Biochemist: The target is a BTB domain-containing protein from Rhynchospora, or possibly one domain of it: MGQLLESKGRVDVNFEVGGKPFGAHKLILAARSPVFEAQLFGSLSDKGTGSIVVDEIEPCVFRALLHFIYTDALPNDANQEDCEMSSTAMMQHLLVAADRYAIDKLKSICEEKLSGSITGETVATTLALAEQHNCPQLRALCLNYAANPKKLVEIALTDGFAHLLLSCPEVIKELRKKLEIINH

The starting nanobody, numbered sequentially along its chain, is: QVQLVESGGGSVQAGGSLRLSCAASGSTSGEILRAWFRQAPGKGREGVAVIFFLPLYADAVKGRFTISQDNAKNTLYLQMNSLKPEDTAMYYCAALAPGKRDQKGHGFSPSWYWGQGTQVTVSS

In silico complex, binder last:
């Protein structure tokens, strides 16, 4: 299956992602993603002739998404050469992409890997994504990590926490409640 | 645009006290967080204290430093007691404010605003 993707043999759909082209096979995409099924074969599908533009996904993330669809495995580290993301950032981006395309197995793999890599630098961003993409186990782990006052001063000064404050009011309410219990 | 000016730094003997002030001016509406950072010579910048509905402190300063603010004066304070030589650093006031939407129309890109810093030197 991965050999078919690399050869680009008999591609019948093209995507434009961050200005880069990606060829793929509609039946393979639809078999792995109900979102691609609806987009490519649904009653609302556009039978037009142009490339499908994919917004909000980095090209290297989309490449890793296609790799998983075709092979049921994540790319090896060798595929990172054109991607400037850390391993954690790649898993964060893949979590979002997997949720967008309803690829439940990939989403679960990303949740598991992110759960094992929680740090003060990453936890706020991961927590925001877990809230926004309905990852309750990952959310709980991140929230418990952040609800330690010793760690929170470090976390509070990250760009991810700034985003969390603006985007996730229910998470912030829970964090405040946990901190009030500790300080009472 | 928010402008932050620190004051109150200086030299003090170990065990002494200093009070840092950070006056904010300009467009201060919408500020989310206020914090103190410090940077010792040859080291990275580290968080010291932040107000997130309640004061939070780094372990190295907990019990010795107190962060507070006076909203009427738009001023953030750091009371530093029982100072140690390890507290020697440039101290920076910082404020987090919502940014503008990006070119793709996504939400705010939050921005940290920094003061110029005030030197604190603690001699043994």
């Amino acid at each position: 299956m991965g050999q078919l993707l690399e050869s680009k043999g008999r591609v019948d759909v093209n995507f434009e992602v961050g200005g880069k082209p990606f060829g793929a096979h509609k039946l393979i995409l639809a078999a792995r993603s109900p979102v691609f099924e609806a987009q490519l074969f649904g009653s609302l599908s556009d039978k037009g002739t142009g490339s499908i533009v994919v917004d909000e996904i980095e090209p290297c993330v989309f490449r890793a998404l296609l790799h998983f669809i075709y092979t049921d495995a994540l790319p090896n580290d060798a595929n990172q050469e054109d991607c400037e993301m850390s391993s954690t950032a790649m898993m964060q981006h893949l979590l979002v992409a997997a949720d967008r395309y309803a690829i439940d197995k990939l989403k679960s793999i990303c949740e598991e890997k992110l759960s094992g890599s929680i740090t003060g630098e990453t936890v706020a961003t991961t927590l925001a994504l877990a809230e926004q993409h309905n990852c309750p186990q990952l959310r709980a782990l991140c929230l418990n990590y952040a609800a330690n006052p010793k760690k929170l001063v470090e976390i509070a000064l990250t760009d991810g926490f700034a985003h969390l404050l603006l985007s996730c009011p229910e998470v912030i309410k829970e964090l405040r409640k946990k901190l009030e219990i500790i300080n009472h | 645009q928010v402008q932050l000016v620190e004051s109150g730094g200086g030299s003090v003997q170990a065990g002494g006290s200093l009070r840092l002030s950070c006056a904010a001016s300009g467009s201060t509406s919408g500020e989310i967080l206020r914090a103190w950072f410090r940077q010792a010579p040859g080291k990275g910048r580290e968080g010291v204290a932040v107000i997130f509905f309640l004061p939070l402190y780094a372990d190295a300063v907990k019990g010795r430093f107190t962060i507070s603010q006076d909203n009427a004066k738009n001023t953030l304070y750091l009371q530093m007691n029982s100072l140690k030589p390890e507290d020697t650093a440039m101290y920076y006031c910082a404020a987090l404010a919502p940014g503008k939407r990006d070119q793709k129309g996504h939400g705010f890109s939050p921005s940290w605003y920094w003061g110029q810093g005030t030197q604190v030197t603690v001699s043994s």

Structural biologist: All the structures and binding outcomes here are computed predictions, and none has been measured.

Biochemist: The first mutant has serine in place of the binder's Ala35, arginine in place of both Phe52 and Tyr57, and leucine in place of Pro110. What's the effect on binding?

Structural biologist: Strongly negative, as predicted, with no reliable pose. In the starting design, Phe52 of CDR2 nestles among the target's Leu152, Phe161, Leu165, Ile172, Leu175, Arg176 and Leu179. A charge probably suits that greasy pocket badly, though the other swaps could contribute.

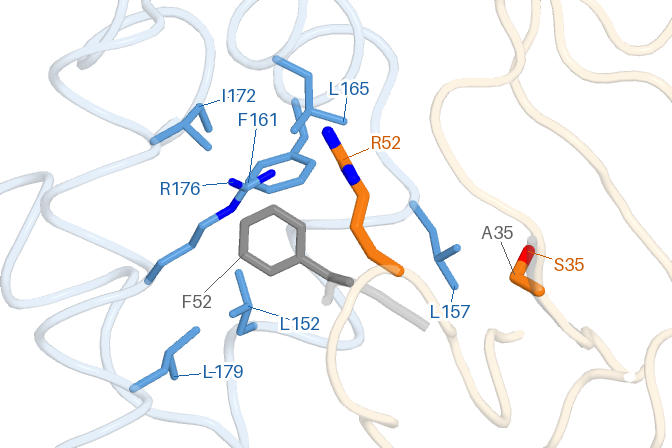
Arg52 and Ser35 are overlaid on the starting pose near target Leu157, Phe161 and Leu179, with old side chains gray, new ones orange and target residues blue. Each close-up shows one of several predicted models, with close polar atoms joined by dashes; the discussion ignores those that don't recur across predictions.

Biochemist: How would phenylalanine in place of Leu54, glutamine in place of Leu56, tyrosine in place of Phe108 and isoleucine in place of Trp112 change engagement?

Structural biologist: Predicted engagement is about the same. Phe54 gains packing against the target's Glu180 and Asn183, while Tyr108 loses a faint touch on its Leu166. Gln56 and Ile112 still meet target Leu152 and Leu157, respectively. Gains and losses may cancel.

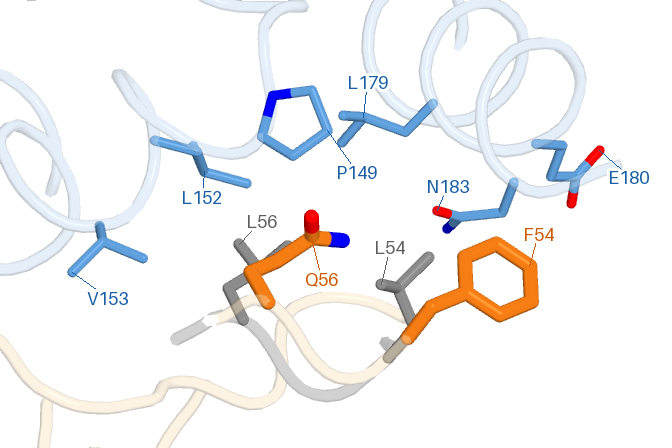
Gln56 and Phe54 are shown with target Leu152, Glu180 and Asn183.

Biochemist: Is the mutant with lysine in place of Tyr57 worse at binding than the baseline?

Structural biologist: No, they're predicted to be comparable. Tyr57 only grazes the target's Pro149 and Val153, and lysine still grazes Val153, so little seems at stake.

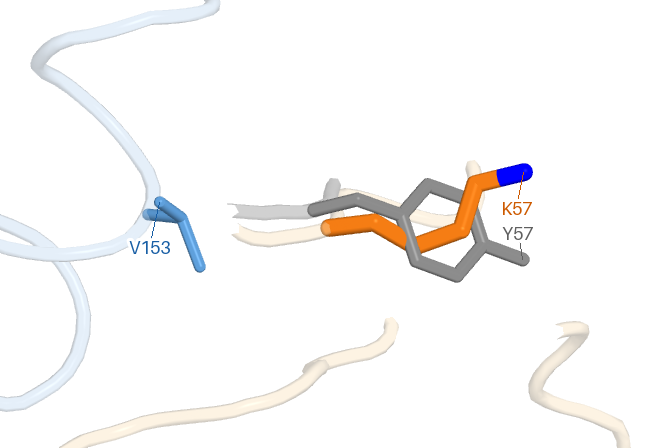
Lysine in place of Tyr57 is shown with target Val153.

Biochemist: Do asparagine in place of Asp59 and glutamate in place of Trp112 improve recognition?

Structural biologist: No, predicted recognition worsens sharply, and no dependable pose emerges. Asp59 loses the charge behind its salt bridge to target Lys150, and CDR3's Trp112, which rested on target Leu157, becomes acidic. Isoleucine was tolerated there earlier, suggesting a need for hydrophobicity, but either swap could be responsible.

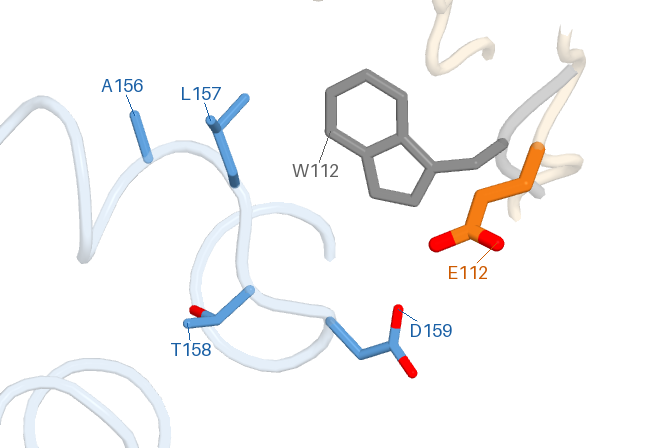
Glu112 is overlaid on the baseline pose beside target Ala156, Leu157, Thr158 and Asp159.

Biochemist: What's the effect of glycine in place of Ile32, in CDR1?

Structural biologist: Neutral, by prediction. Ile32's packing against the target's Leu165 and Leu166 disappears, while the binder's Pro110 picks up target His163, which may compensate.

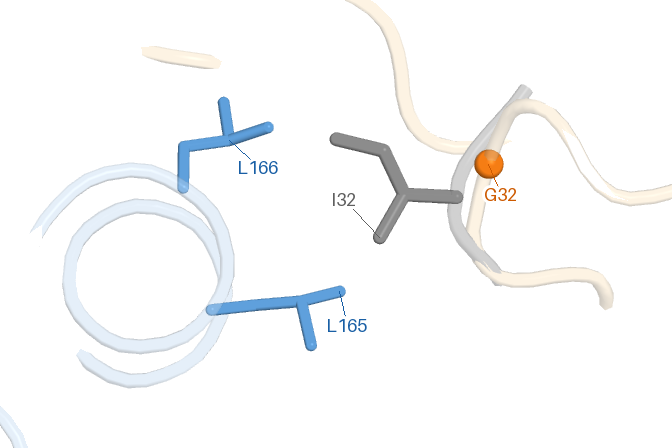
Glycine in place of Ile32 is shown with target Leu165 and Leu166.

Biochemist: How would arginine in place of His106 change engagement?

Structural biologist: It leaves modelled engagement essentially unchanged. Either CDR3 side chain merely brushes the target's Glu56, and arginine forms no salt bridge with it.

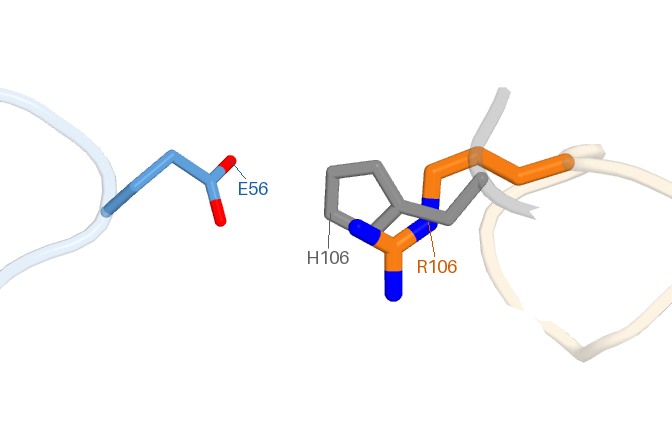
Arginine in place of His106 is shown with target Glu56.

Biochemist: Take methionine in place of Ile32, valine in place of Gly99, and leucine in place of both Phe53 and Phe108. Does that mutant bind worse?

Structural biologist: No, it's predicted to bind better, and it becomes the baseline. Leu53 adds the target's Leu179 to the Arg176 and Glu180 that phenylalanine reached, and Leu108 settles against its Leu166, previously only skimmed. Met32 keeps isoleucine's partners, and Val99 has no stable contact. The leucines may fit these helical surfaces more snugly, but no swap is isolated, and some packing is lost at binder Val50 and Phe52.

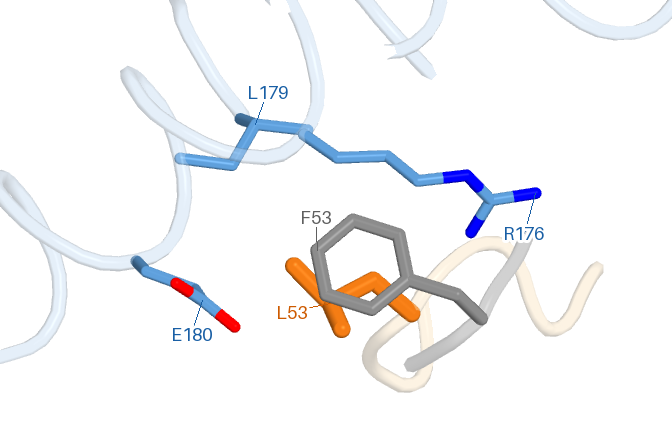
Leucine in place of Phe53 is shown with target Arg176, Leu179 and Glu180.

Biochemist: Does recognition improve with alanine in place of Val50, arginine in place of Phe52, tyrosine in place of Leu53 and glutamine in place of Leu108?

Structural biologist: No, it's predicted to be far worse, without a credible pose. All the replaced residues packed against the target, including Val50 on its Leu157 and Leu108 on its Leu166. Arg52 is again a suspect, though again it has company.

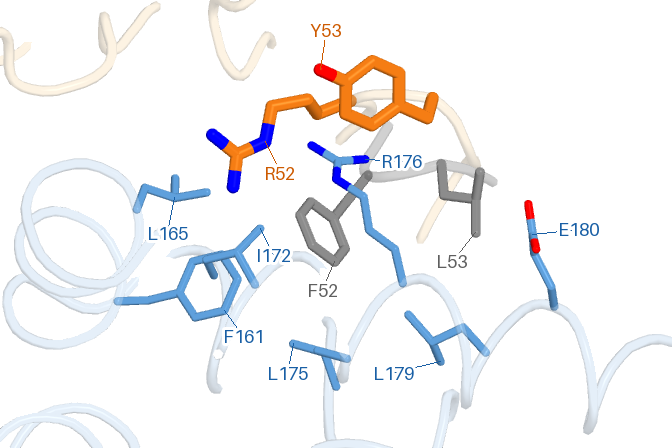
Arg52 and Tyr53 are overlaid on the baseline pose near target Phe161, Arg176, Leu179 and Glu180.

Biochemist: What's the effect of tyrosine in place of Leu56?

Structural biologist: The prediction is strongly negative. Leu56 sits against the target's Pro149, Leu152 and Val153. With tyrosine there is no trustworthy pose, so the contacts can't tell us why.

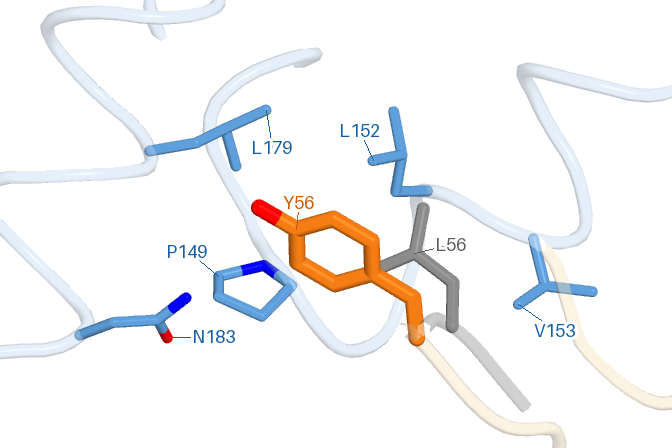
Tyrosine in place of Leu56 is shown with target Pro149, Leu152 and Val153.

Biochemist: How would tyrosine in place of Leu56, together with valine in place of Ala58, change engagement?

Structural biologist: It strengthens predicted engagement, and the pair joins the baseline. Tyr56 keeps the target's Pro149 and Leu152, reaches Leu179 and hydrogen-bonds to Asn183, but gives up Val153. The binder's Val58 now covers Val153, which alanine hardly reached, and its Val50 regains that contact. Since tyrosine alone fared so poorly, Val58 makes the difference in this background, perhaps by supplying the packing that tyrosine abandons.

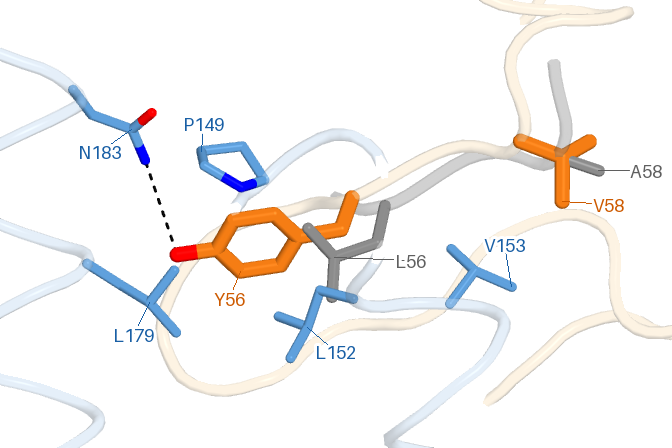
Tyr56 and Val58 are shown with target Pro149, Leu152, Val153, Leu179 and Asn183.

Biochemist: Is the mutant with phenylalanine in place of Leu54 worse than that baseline?

Structural biologist: No, it's computed to be better, so Phe54 is kept. Leucine scarcely reaches the target's Glu180 and Asn183, whereas the larger ring lies against both, and binder Leu53 recovers contact with Glu180. Other swaps or a different background may have masked this benefit earlier.

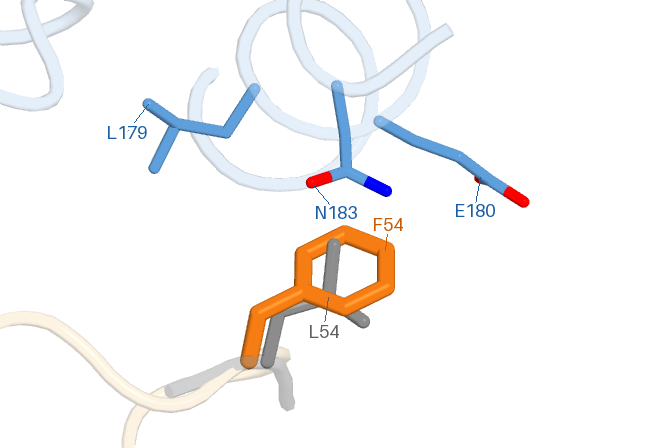
Phenylalanine in place of Leu54 is shown with target Leu179, Glu180 and Asn183.

Biochemist: Do serine in place of Val50 and tyrosine in place of Leu108 improve recognition?

Structural biologist: No, predicted recognition falls steeply, leaving no convincing pose. Val50 was packed against target Val153, and Leu108 against target Leu166. Serine is small and polar for such a surface, and tyrosine made no lasting contact at 108 earlier, so both may cost packing.

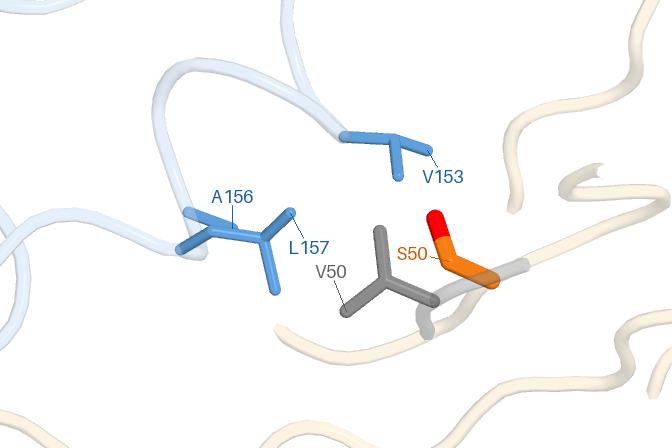
Serine in place of Val50 is shown with target Val153, Ala156 and Leu157.

Biochemist: What's the effect of isoleucine in place of Glu31 and lysine in place of Ser111?

Structural biologist: Positive, in the prediction, and both enter the baseline. Neither position holds a steady contact before or after, so direct contacts don't explain it. Binder Ala35 and Leu53 gain packing on target Leu157 and Leu179, respectively, which might reflect a shift in the loops.

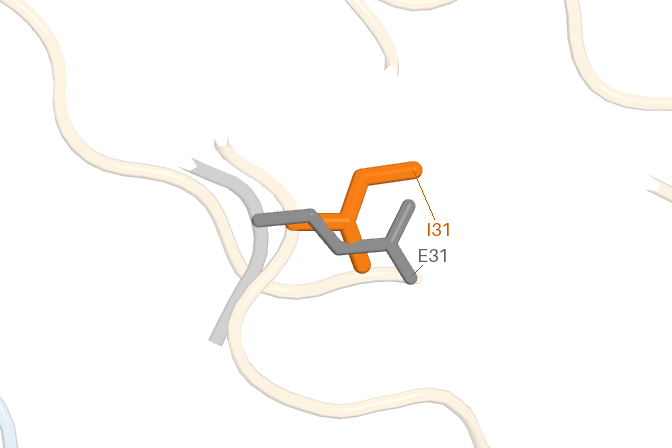
Isoleucine in place of Glu31 is shown, with no target residue close enough to draw.

Biochemist: How would tyrosine in place of Phe52 and isoleucine in place of Leu96 change engagement?

Structural biologist: It weakens predicted engagement. Ile96 keeps leucine's contact with target Ala162, but Tyr52 loses the target's Leu152, Ile172 and Leu175 while picking up Leu165. The hydroxyl probably keeps the ring from seating as before. A new hydrogen bond from binder Trp112 to target Asp159 doesn't make up the difference.

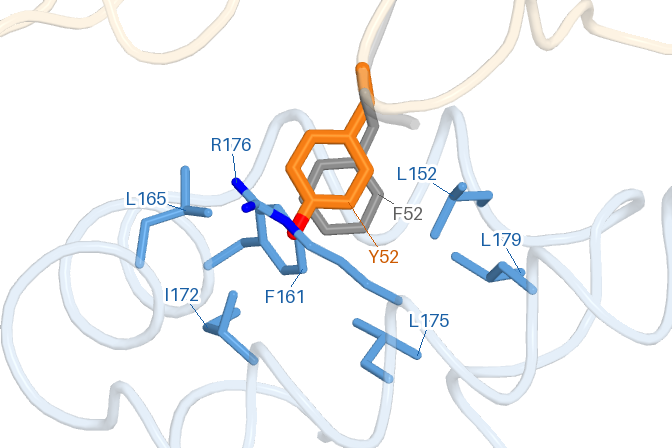
Tyrosine in place of Phe52 is shown with target Leu152, Phe161, Leu165, Ile172 and Leu175.

Biochemist: With valine in place of Arg101 and isoleucine in place of Ser109, is binding worse?

Structural biologist: No, the predictions are comparable. Position 101 has no steady partner either way, and 109 still only brushes target Leu166, which binder Met32 lets go. Extra hydrophobicity seems to buy little at these CDR3 positions.

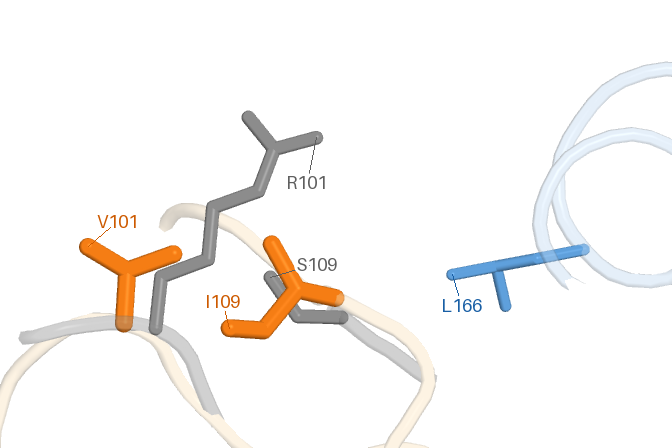
Ile109 and Val101 are shown with target Leu166.

Biochemist: Do methionine in place of Leu33 and serine in place of Gly105 improve recognition?

Structural biologist: No; predicted recognition is unaffected. Met33 preserves leucine's packing against the target's Phe161 and Leu165 and adds Ala156, consistent with a conservative swap. Position 105 stays out of steady contact.

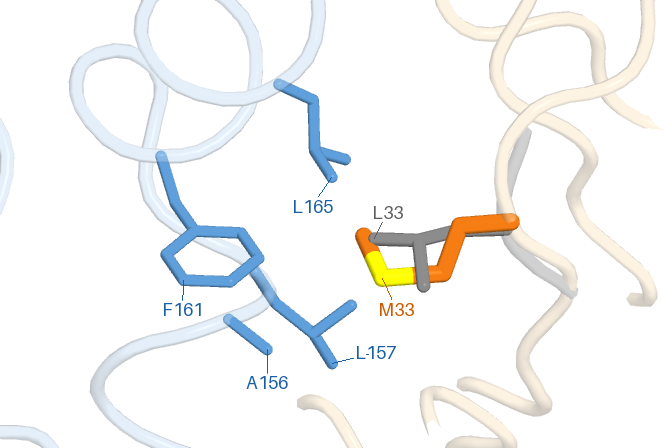
Methionine in place of Leu33 is shown with target Ala156, Phe161 and Leu165.

Biochemist: What's the effect of tyrosine in place of both Phe52 and Phe54, aspartate in place of Ser109 and isoleucine in place of Pro110?

Structural biologist: Negative, as modelled. Tyr52 hydrogen-bonds to target Arg176 and Tyr54 to target His184. Ile110 gains target Leu166, while Asp109 and Met32 lose touch with it. Tyr52 again forfeits the target's Leu152, Ile172 and Leu175, which suggests, without isolating it, that hydrogen bonds can't replace that packing.

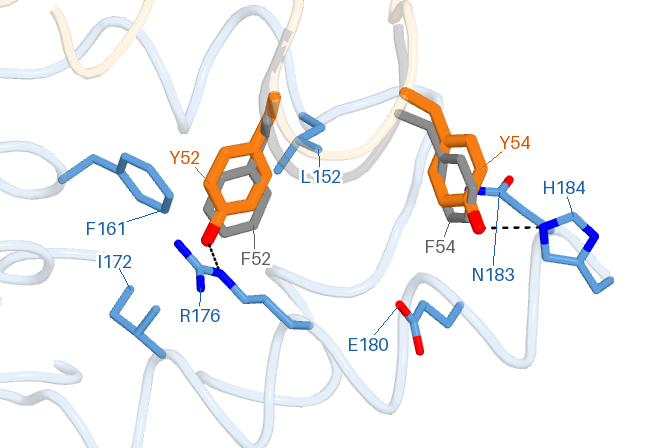
Tyr52 and Tyr54 are shown with target Leu152, Ile172, Arg176, Asn183 and His184.

Biochemist: Which design comes out best overall?

Structural biologist: The one carrying Ile31, Met32, Leu53, Phe54, Tyr56, Val58, Val99, Leu108 and Lys111. It has a confidently modelled interface and is predicted to bind far better than the start: QVQLVESGGGSVQAGGSLRLSCAASGSTSGIMLRAWFRQAPGKGREGVAVIFLFPYYVDAVKGRFTISQDNAKNTLYLQMNSLKPEDTAMYYCAALAPVKRDQKGHGLSPKWYWGQGTQVTVSS

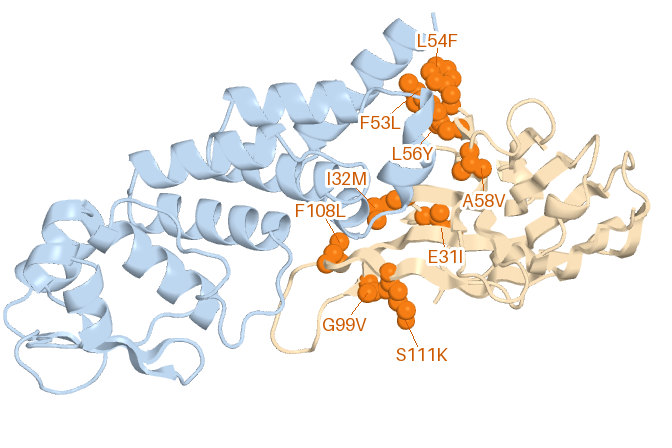
The final complex has the target in pale blue, the binder in pale orange and side chains that differ from the start as orange spheres.

Biochemist: So what does this target want from a binder?

Structural biologist: The predictions favor hydrophobic coverage of its helical face, led by CDR2. Phenylalanine at binder position 52 fills the pocket around target Leu152, Phe161, Ile172 and Leu175. Beside it, leucine at 53 and an aromatic ring at 54 cover the target from Arg176 to Asn183. Tyrosine at 56 is favored when paired with valine at 58, which joins Val50 on target Val153.

Around that core, the predictions favor nonpolar side chains: binder Phe37 and Trp112 on target Leu157, leucine or methionine at 33 on target Phe161 and Leu165, Leu96 and Pro110 on target Ala162, and Leu108 on target Leu166. Binder positions 32, 57, 101, 105 and 106 appear tolerant.

They disfavor Tyr56 without Val58, and mutants carrying arginine or tyrosine at 52, alanine or serine at 50, or glutamate at 112, although the swaps at 50, 52 and 112 only ever appear alongside others.